Student: Which surface does this nanobody cover on its target, an AlpA family transcriptional regulator from Actinoplanes?

The target sequence is: MDLSDVRIMGTAEIAALLNVTPARVSQIADSRKLDFPRPRWEIKAGRVWLAQDVEAWVAEHRPALAEEPEGS

The starting nanobody is: EVQLVESGGGLVQPGGSLTLSCAASGSTSSILITAWYRQAPGKKRELVAGIYSLGATFYMDSVKGRFTISRDNAKNSVYLQMNSLRAEDTAVYYCAALVAIGSTLIIYWGQGTLVTVSS

Structure prediction before any mutation:
């Protein structure tokens, strides 16, 4: 792993990746059931994740999160 | 802006030990990762070890168990403890910092410190 290969994602980038709203990303990130990776940083713009952690989670869990039940 | 100054390089016999230091100054709260790289003559610069601002560490396979990266927040310094040194560890060692400036990631480099492992 080289520093030049590091990629990061905020909630907006994760929302685009998962095809959900930024609010849904926050629900996913805070869920104990979904085991979403922890952010590696918190900056002025918000929580920041290592892109590879998010991508690994997506590969393992797939888009099961695309449908939200009513009355969550 | 971040400035990095390495020190601690020198000549050491195989099996010996050295500690490298990297003192950071400037916007150090913006550093996401501090890492050590090395470059031997005729070879590409390669990552040796790194430490995340939250403390997690990582190493290249050939140095695992021999090298330890650590940080002293009070001194804004990162250290590389090198034990069981081998001839193939001979290189110029560079400190590097990955820094977030707005949405942009920038790498700042130190000047390098020479480590020579020779009998």
């Amino acid at each position: 792993m080289d520093l030049s290969d590091v990629r990061i994602m905020g909630t907006a980038e994760i929302a685009a990746l998962l095809n959900v709203t930024p609010a849904r990303v926050s629900q996913i990130a805070d869920s104990r059931k979904l085991d979403f990776p922890r952010p590696r940083w918190e900056i002025k713009a918000g929580r920041v994740w290592l892109a590879q952690d998010v991508e690994a989670w997506v590969a393992e869990h797939r888009p099961a999160l695309a449908e939200e039940p009513e009355g969550s | 802006e971040v400035q990095l100054v390495e020190s601690g390089g020198g000549l050491v016999q195989p099996g010996g030990s050295l500690t490298l230091s990297c003192a950071a100054s400037g916007s150090t709260s913006s550093i996401l990762i501090t890492a050590w790289y090395r470059q031997a003559p005729g070879k590409k610069r390669e990552l040796v070890a790194g430490i995340y601002s939250l403390g997690a560490t990582f190493y290249m396979d050939s140095v695992k168990g021999r090298f330890t990266i650590s940080r002293d927040n009070a001194k804004n310094s990162v250290y590389l403890q090198m034990n069981s040194l081998r001839a193939e560890d001979t290189a110029v060692y560079y400190c590097a910092a990955l820094v977030a400036i707005g949405s942009t990631l920038i790498i700042y480099w130190g000047q390098g410190t020479l480590v020579t492992v020779s009998s």

Tutor: It covers a largely hydrophobic patch formed by the target's L3, V6, I8 and W41, along with D2, S4 and R40. All three binder CDR loops take part, and framework Y37 hydrogen-bonds to target D2 and the backbone of L3. Numbering runs sequentially along each chain, with no antibody scheme. Every structure and binding outcome here is computed, not measured.

Student: What does the swap I33F do in the binder's CDR1?

Tutor: It is disfavored by the calculation. I33 rests against target L3 and W41, where a rigid aromatic ring may be too bulky. The variant has no reliable predicted pose to confirm that, and the start remains the working design.

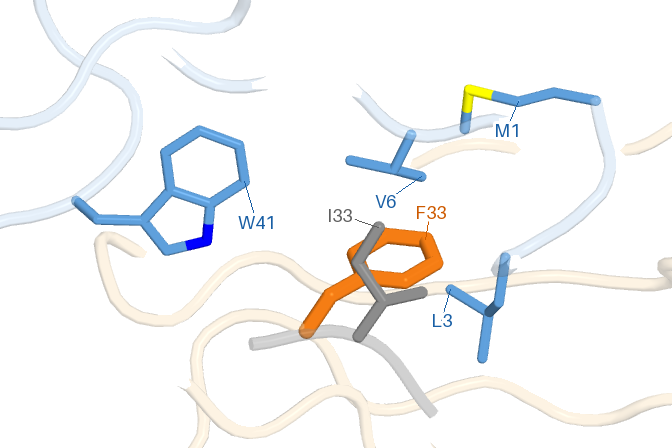
I33F is shown near target M1, L3, V6 and W41, with the old side chain gray, the new one orange and target residues blue. Only one of the repeated predictions is pictured each time, with dashes for its possible hydrogen bonds; some don't hold up in repeat predictions, and the text doesn't count them.

Student: And L32M+I107Y, in CDR1 and CDR3?

Tutor: The calculation strongly disfavors the pair. L32 lies against target W41 and hydrogen-bonds to it through its own backbone, while I107 touches target L3 and S4. Either replacement could fit poorly, but the variant cannot be placed with confidence, and the two effects cannot be separated.

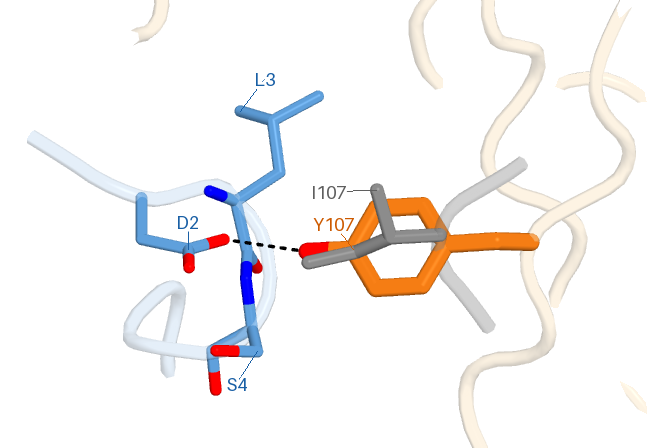
I107Y is shown with target D2, L3 and S4.

Student: What about L32G+L105D?

Tutor: This variant is also strongly disfavored. Glycine removes the side chain that meets target W41, and aspartate puts a charge where CDR3's L105 covers target V6 and I8. Both plausibly cost hydrophobic contact, though the new arrangement is uncertain.

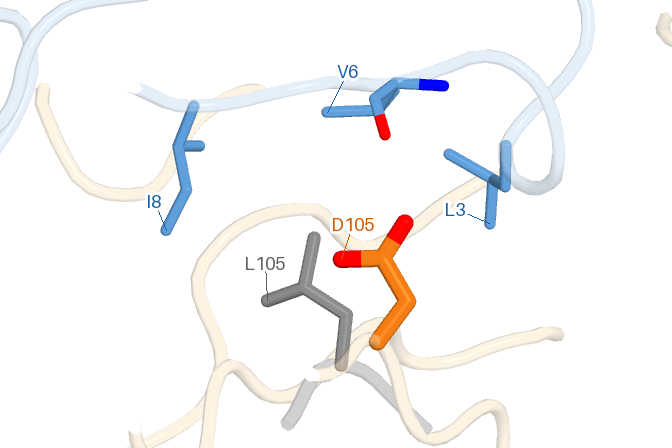
L105D is laid onto the earlier design's pose beside target L3, V6 and I8.

Student: How does L32D+I33F fare?

Tutor: It is heavily disfavored, with no dependable pose. Both original residues touch target W41. Since I33F alone carries a smaller penalty, the aspartate probably adds harm, perhaps because a carboxylate is costly to shield from water beside that ring.

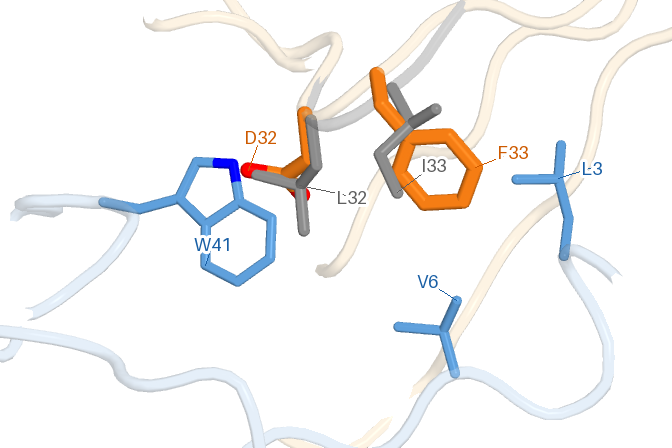
L32D+I33F is overlaid on the earlier design's pose with target L3, V6 and W41.

Student: What happens with two tyrosines, L32Y+A35Y?

Tutor: The calculation disfavors them by a wide margin. Besides replacing the leucine against target W41, this puts a large ring where CDR1's little A35 meets target L3. Crowding is a reasonable guess, but there is no trustworthy structure to show it.

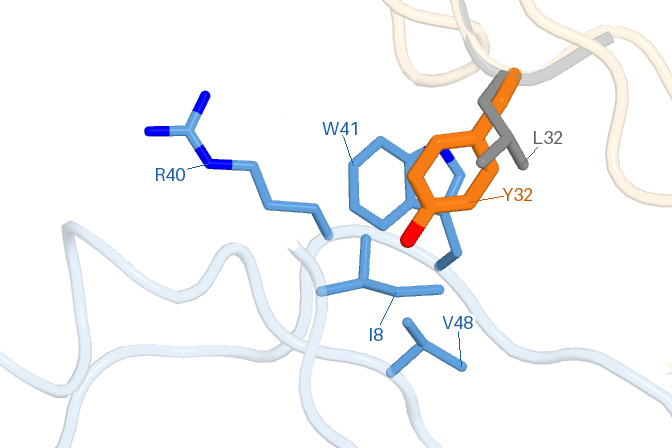
L32Y is placed on the earlier design's pose near target I8, R40, W41 and V48.

Student: And A100L, in CDR3?

Tutor: That swap is favored by the calculation. Alanine makes no consistent contact with the target, whereas leucine reaches target I8. The longer side chain probably buries more of the hydrophobic patch. A100L becomes part of the working design.

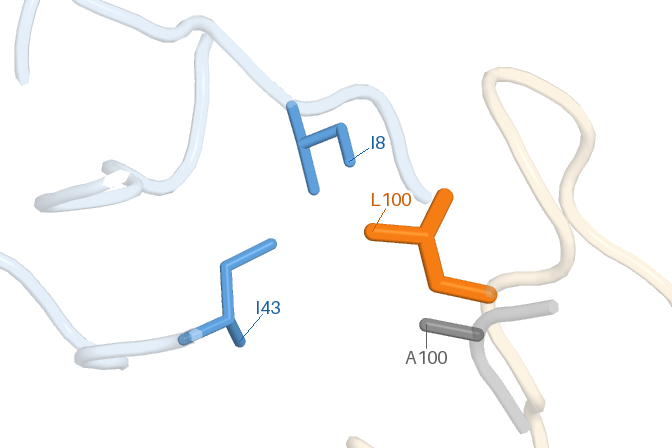
A100L is shown beside target I8 and I43.

Student: On that background, what does L32Y do alone?

Tutor: It is strongly disfavored, so tyrosine here needs no second swap to do harm. The prediction settles on no clear pose. I would infer that the space beside target W41 suits leucine's shape better than a broad ring.

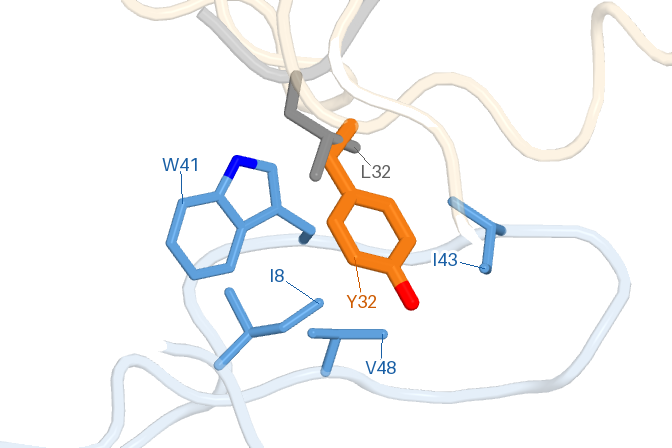
L32Y appears among target I8, W41, I43 and V48.

Student: How about L54I+L98V, in CDR2 and CDR3?

Tutor: The calculation disfavors this variant. In the working design, L54 touches target R40 and W41, but isoleucine keeps only R40. L98 spans target L3 and V6, but valine keeps only L3. Binder I33 also trades target W41 for V6. Reach and branching seem to matter even among similar side chains, though neither swap can be singled out.

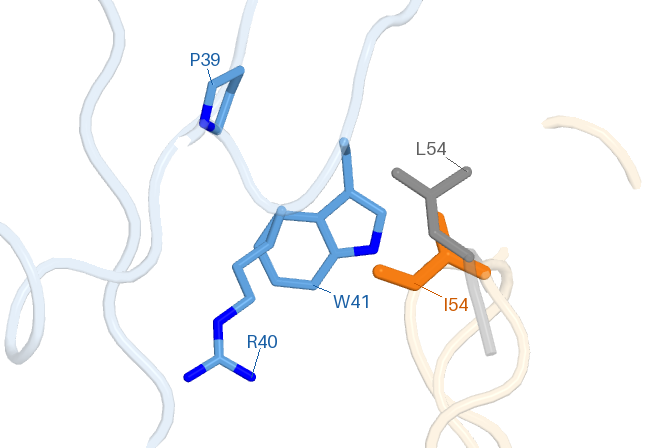
L54I is shown with target P39, R40 and W41.

Student: What comes of I33E+L54E?

Tutor: That pair is strongly disfavored. E33 keeps target L3 but loses W41, while E54 loses W41 and only grazes target R40. Binder Y52 also leaves R40, and binder S53 loses its hydrogen bond to W41. A charge at hydrophobic position 33 may unsettle this region, and E54 forms no salt bridge to compensate.

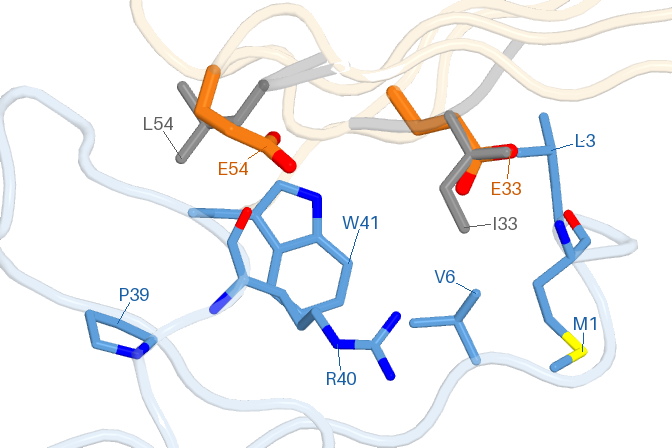
I33E+L54E is drawn with target residues including L3, R40 and W41.

Student: And S53R+L100I?

Tutor: The calculation has no real preference. Position 53 exchanges its hydrogen bond to target W41 for one to the backbone of target E42, position 100 shifts from target I8 to I43, and binder L54 loses target R40. These changes may roughly cancel, and neither swap is kept.

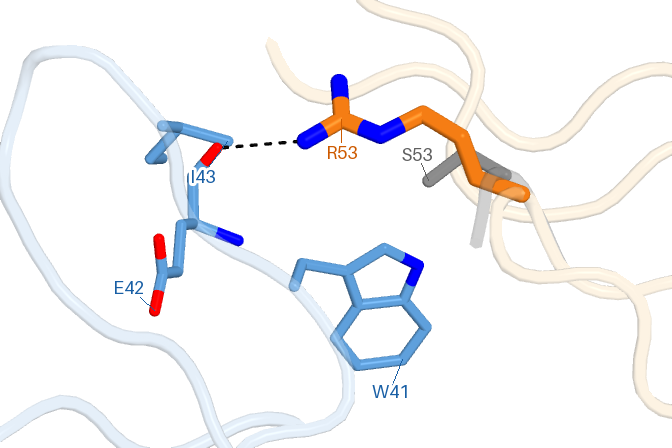
S53R is shown near target W41, E42 and I43.

Student: What does L32H do?

Tutor: It is strongly disfavored by the calculation. Histidine offers a flat, polar ring where leucine presses an aliphatic side chain against target W41. Shape or polarity could be responsible, and the pose is too uncertain to say which.

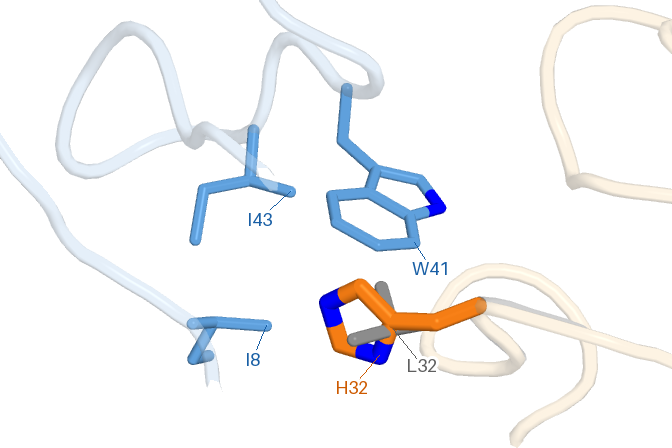
L32H is superimposed on the earlier design's pose with target I8, W41 and I43.

Student: What about two aspartates, S29D+L54D?

Tutor: The calculation favors them, and both enter the working design. D54 gives up leucine's packing against target R40 and W41 for a salt bridge with R40, and binder Y52 gains contact with target L50. Position 29, in CDR1, has no stable target contact before or after. The salt bridge is a plausible explanation, but this variant does not isolate it.

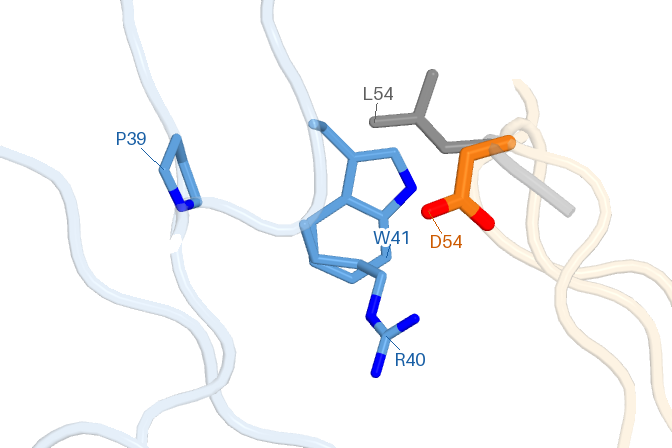
L54D appears beside target P39, R40 and W41.

Student: How does I107E compare?

Tutor: It is neither favored nor disfavored. Isoleucine's packing against target L3 and S4 gives way to a hydrogen bond with the S4 backbone, and binder framework L47 picks up target M1. The new contacts may offset the lost ones. The working design keeps I107.

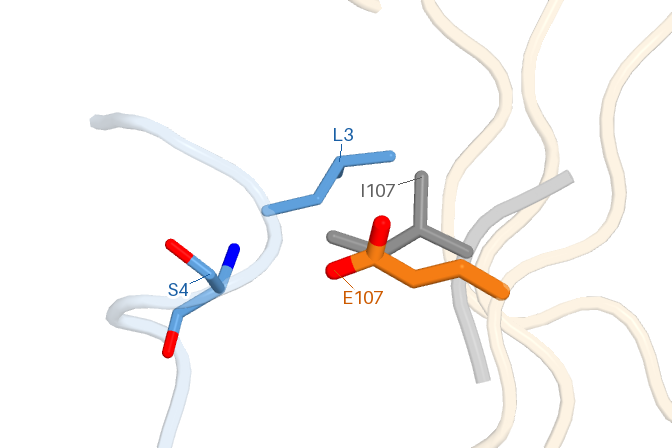
I107E is shown with target L3 and S4.

Student: And Y52E, in CDR2?

Tutor: This swap is favored and is carried forward. Tyrosine leans on target R40, W41 and L50, whereas glutamate forms a salt bridge with R40 and a hydrogen bond to W41. A carboxylate seems well suited to this pairing of a positive charge and a hydrogen-bond donor.

The effects also spread. Binder D29 gains a salt bridge with target K44, binder L32 reaches target I43, and binder L47 meets target M1. Meanwhile, binder S53 and the L32 backbone lose their hydrogen bonds to W41, and D54 loses its bridge to R40. The gain may reflect this whole rearrangement.

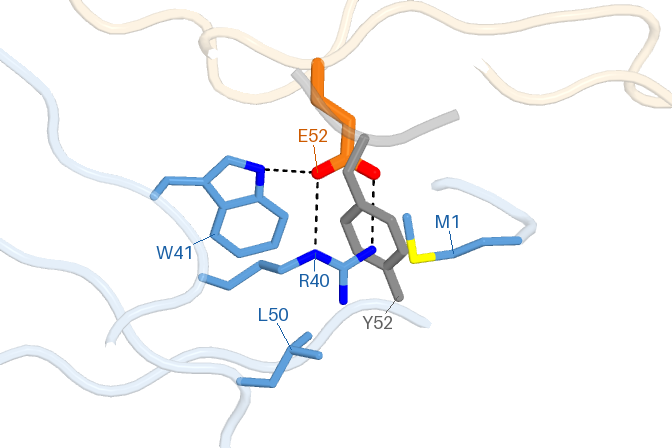
Y52E is drawn with target M1, R40, W41 and L50.

Student: What happens with A35M+I107Q?

Tutor: The calculation strongly disfavors it and gives no convincing pose. Both original residues touch target L3. Because position 107 tolerates glutamate on an earlier background, I suspect methionine overfills the space at 35, but that swap is not tested alone.

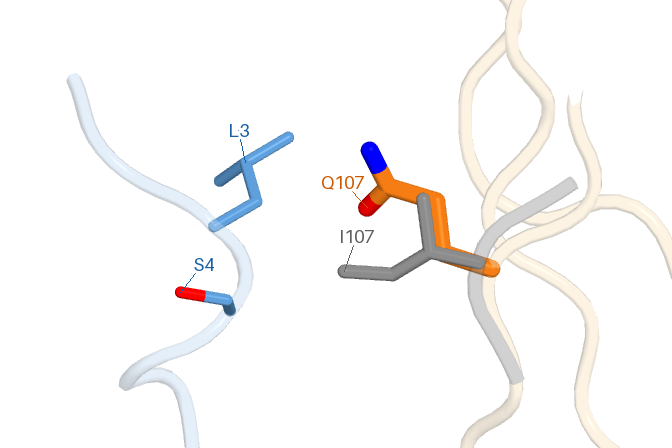
I107Q is shown beside target L3 and S4.

Student: And A35F+L105A?

Tutor: It too is heavily disfavored. Phenylalanine may crowd target L3, while alanine may leave target V6 and I8 less well covered than leucine does. Without a reliable placement, either or both could account for the result.

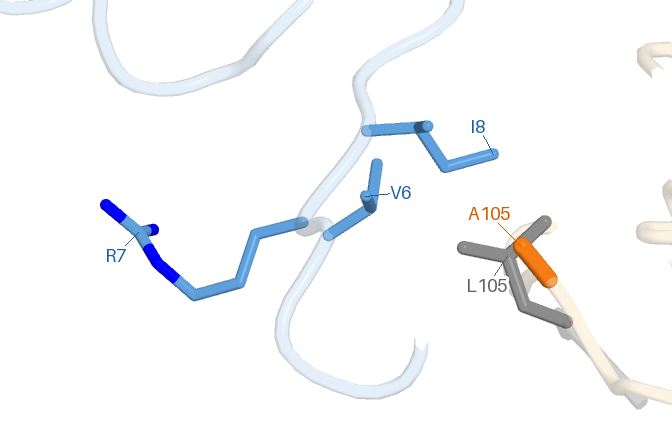
L105A appears with target V6, R7 and I8.

Student: What does L100V change?

Tutor: The calculation rates it about level with the working design. L100 now touches target I8, I43 and V48, and valine retains I8 and I43. That appears to be enough, although leucine stays.

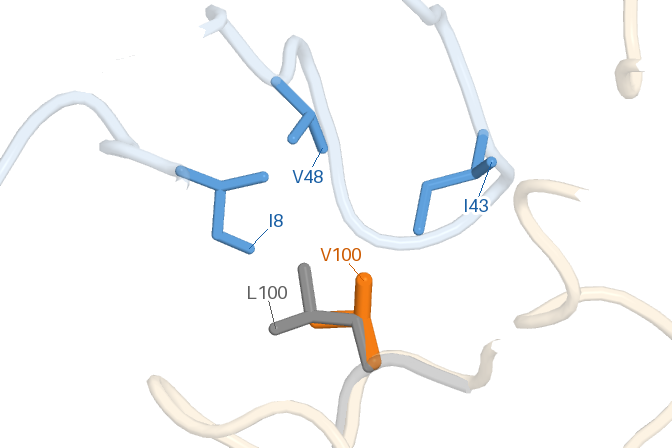
L100V is shown among target I8, I43 and V48.

Student: How does L32F+L98M fare?

Tutor: It is disfavored by a large margin. L32 sits against target W41 and I43, and L98 against target L3 and V6. Both replacements remain hydrophobic, which suggests a problem of shape, but their contacts cannot be predicted with confidence.

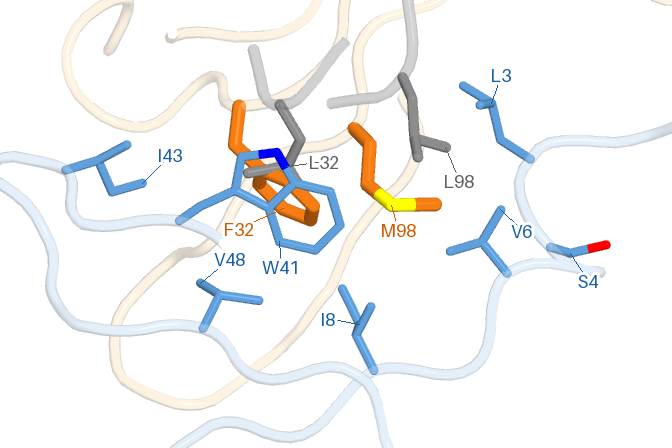
L32F+L98M is drawn with target residues including L3, V6, W41 and I43.

Student: What if position 54 returns to leucine, with D54L?

Tutor: The calculation is essentially indifferent. With E52 engaging target R40, D54 has no lasting target contact. Leucine touches target W41 and E42, binder L32 reaches target V48, binder S53 hydrogen-bonds to the E42 backbone, and the backbones of binder D29 and target K44 hydrogen-bond. The contacts do not explain why this brings no gain. D54 stays.

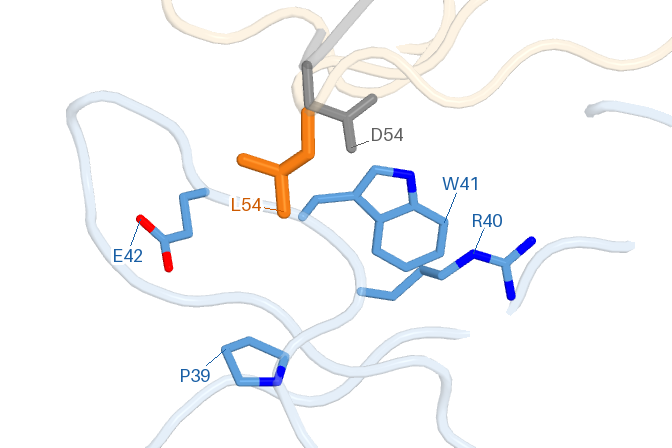
D54L is shown near target P39, R40, W41 and E42.

Student: Which design ranks best overall?

Tutor: The working design carrying S29D+Y52E+L54D+A100L. The calculation strongly favors it over the start, and its interface is predicted with confidence.

Its sequence is: EVQLVESGGGLVQPGGSLTLSCAASGSTDSILITAWYRQAPGKKRELVAGIESDGATFYMDSVKGRFTISRDNAKNSVYLQMNSLRAEDTAVYYCAALVLIGSTLIIYWGQGTLVTVSS

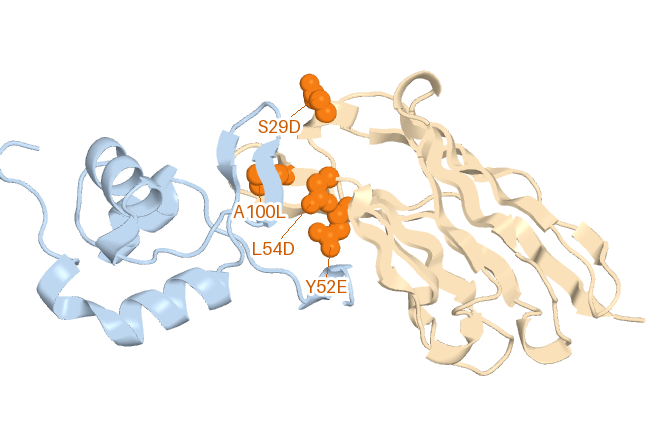
The whole final complex shows the target in pale blue and the binder in pale orange, with side chains that differ from the start as orange spheres.

Student: So what does this target want from a binder?

Tutor: The predictions favor a closely fitted aliphatic core. Binder L32 and I33 cover target W41, with I33, A35 and L98 around target L3, and L105 over target V6 and I8. Position 100 does best with a hydrophobic side chain larger than alanine, such as leucine or valine, reaching target I8 and I43. Framework Y37 supplies hydrogen bonds to target D2 and L3, though no variant tests it.

Around that core, the predictions favor glutamate at 52, facing target R40 and W41. Binder D29 pairs with target K44, although its separate contribution is unknown. Position 107 tolerates glutamate, and 54 accepts aspartate or leucine once E52 is present.

They disfavor every variant that replaces L32, puts phenylalanine or glutamate at 33, enlarges A35, or changes L98 or L105, though the evidence for I33E and for positions 35, 98 and 105 comes only from paired swaps.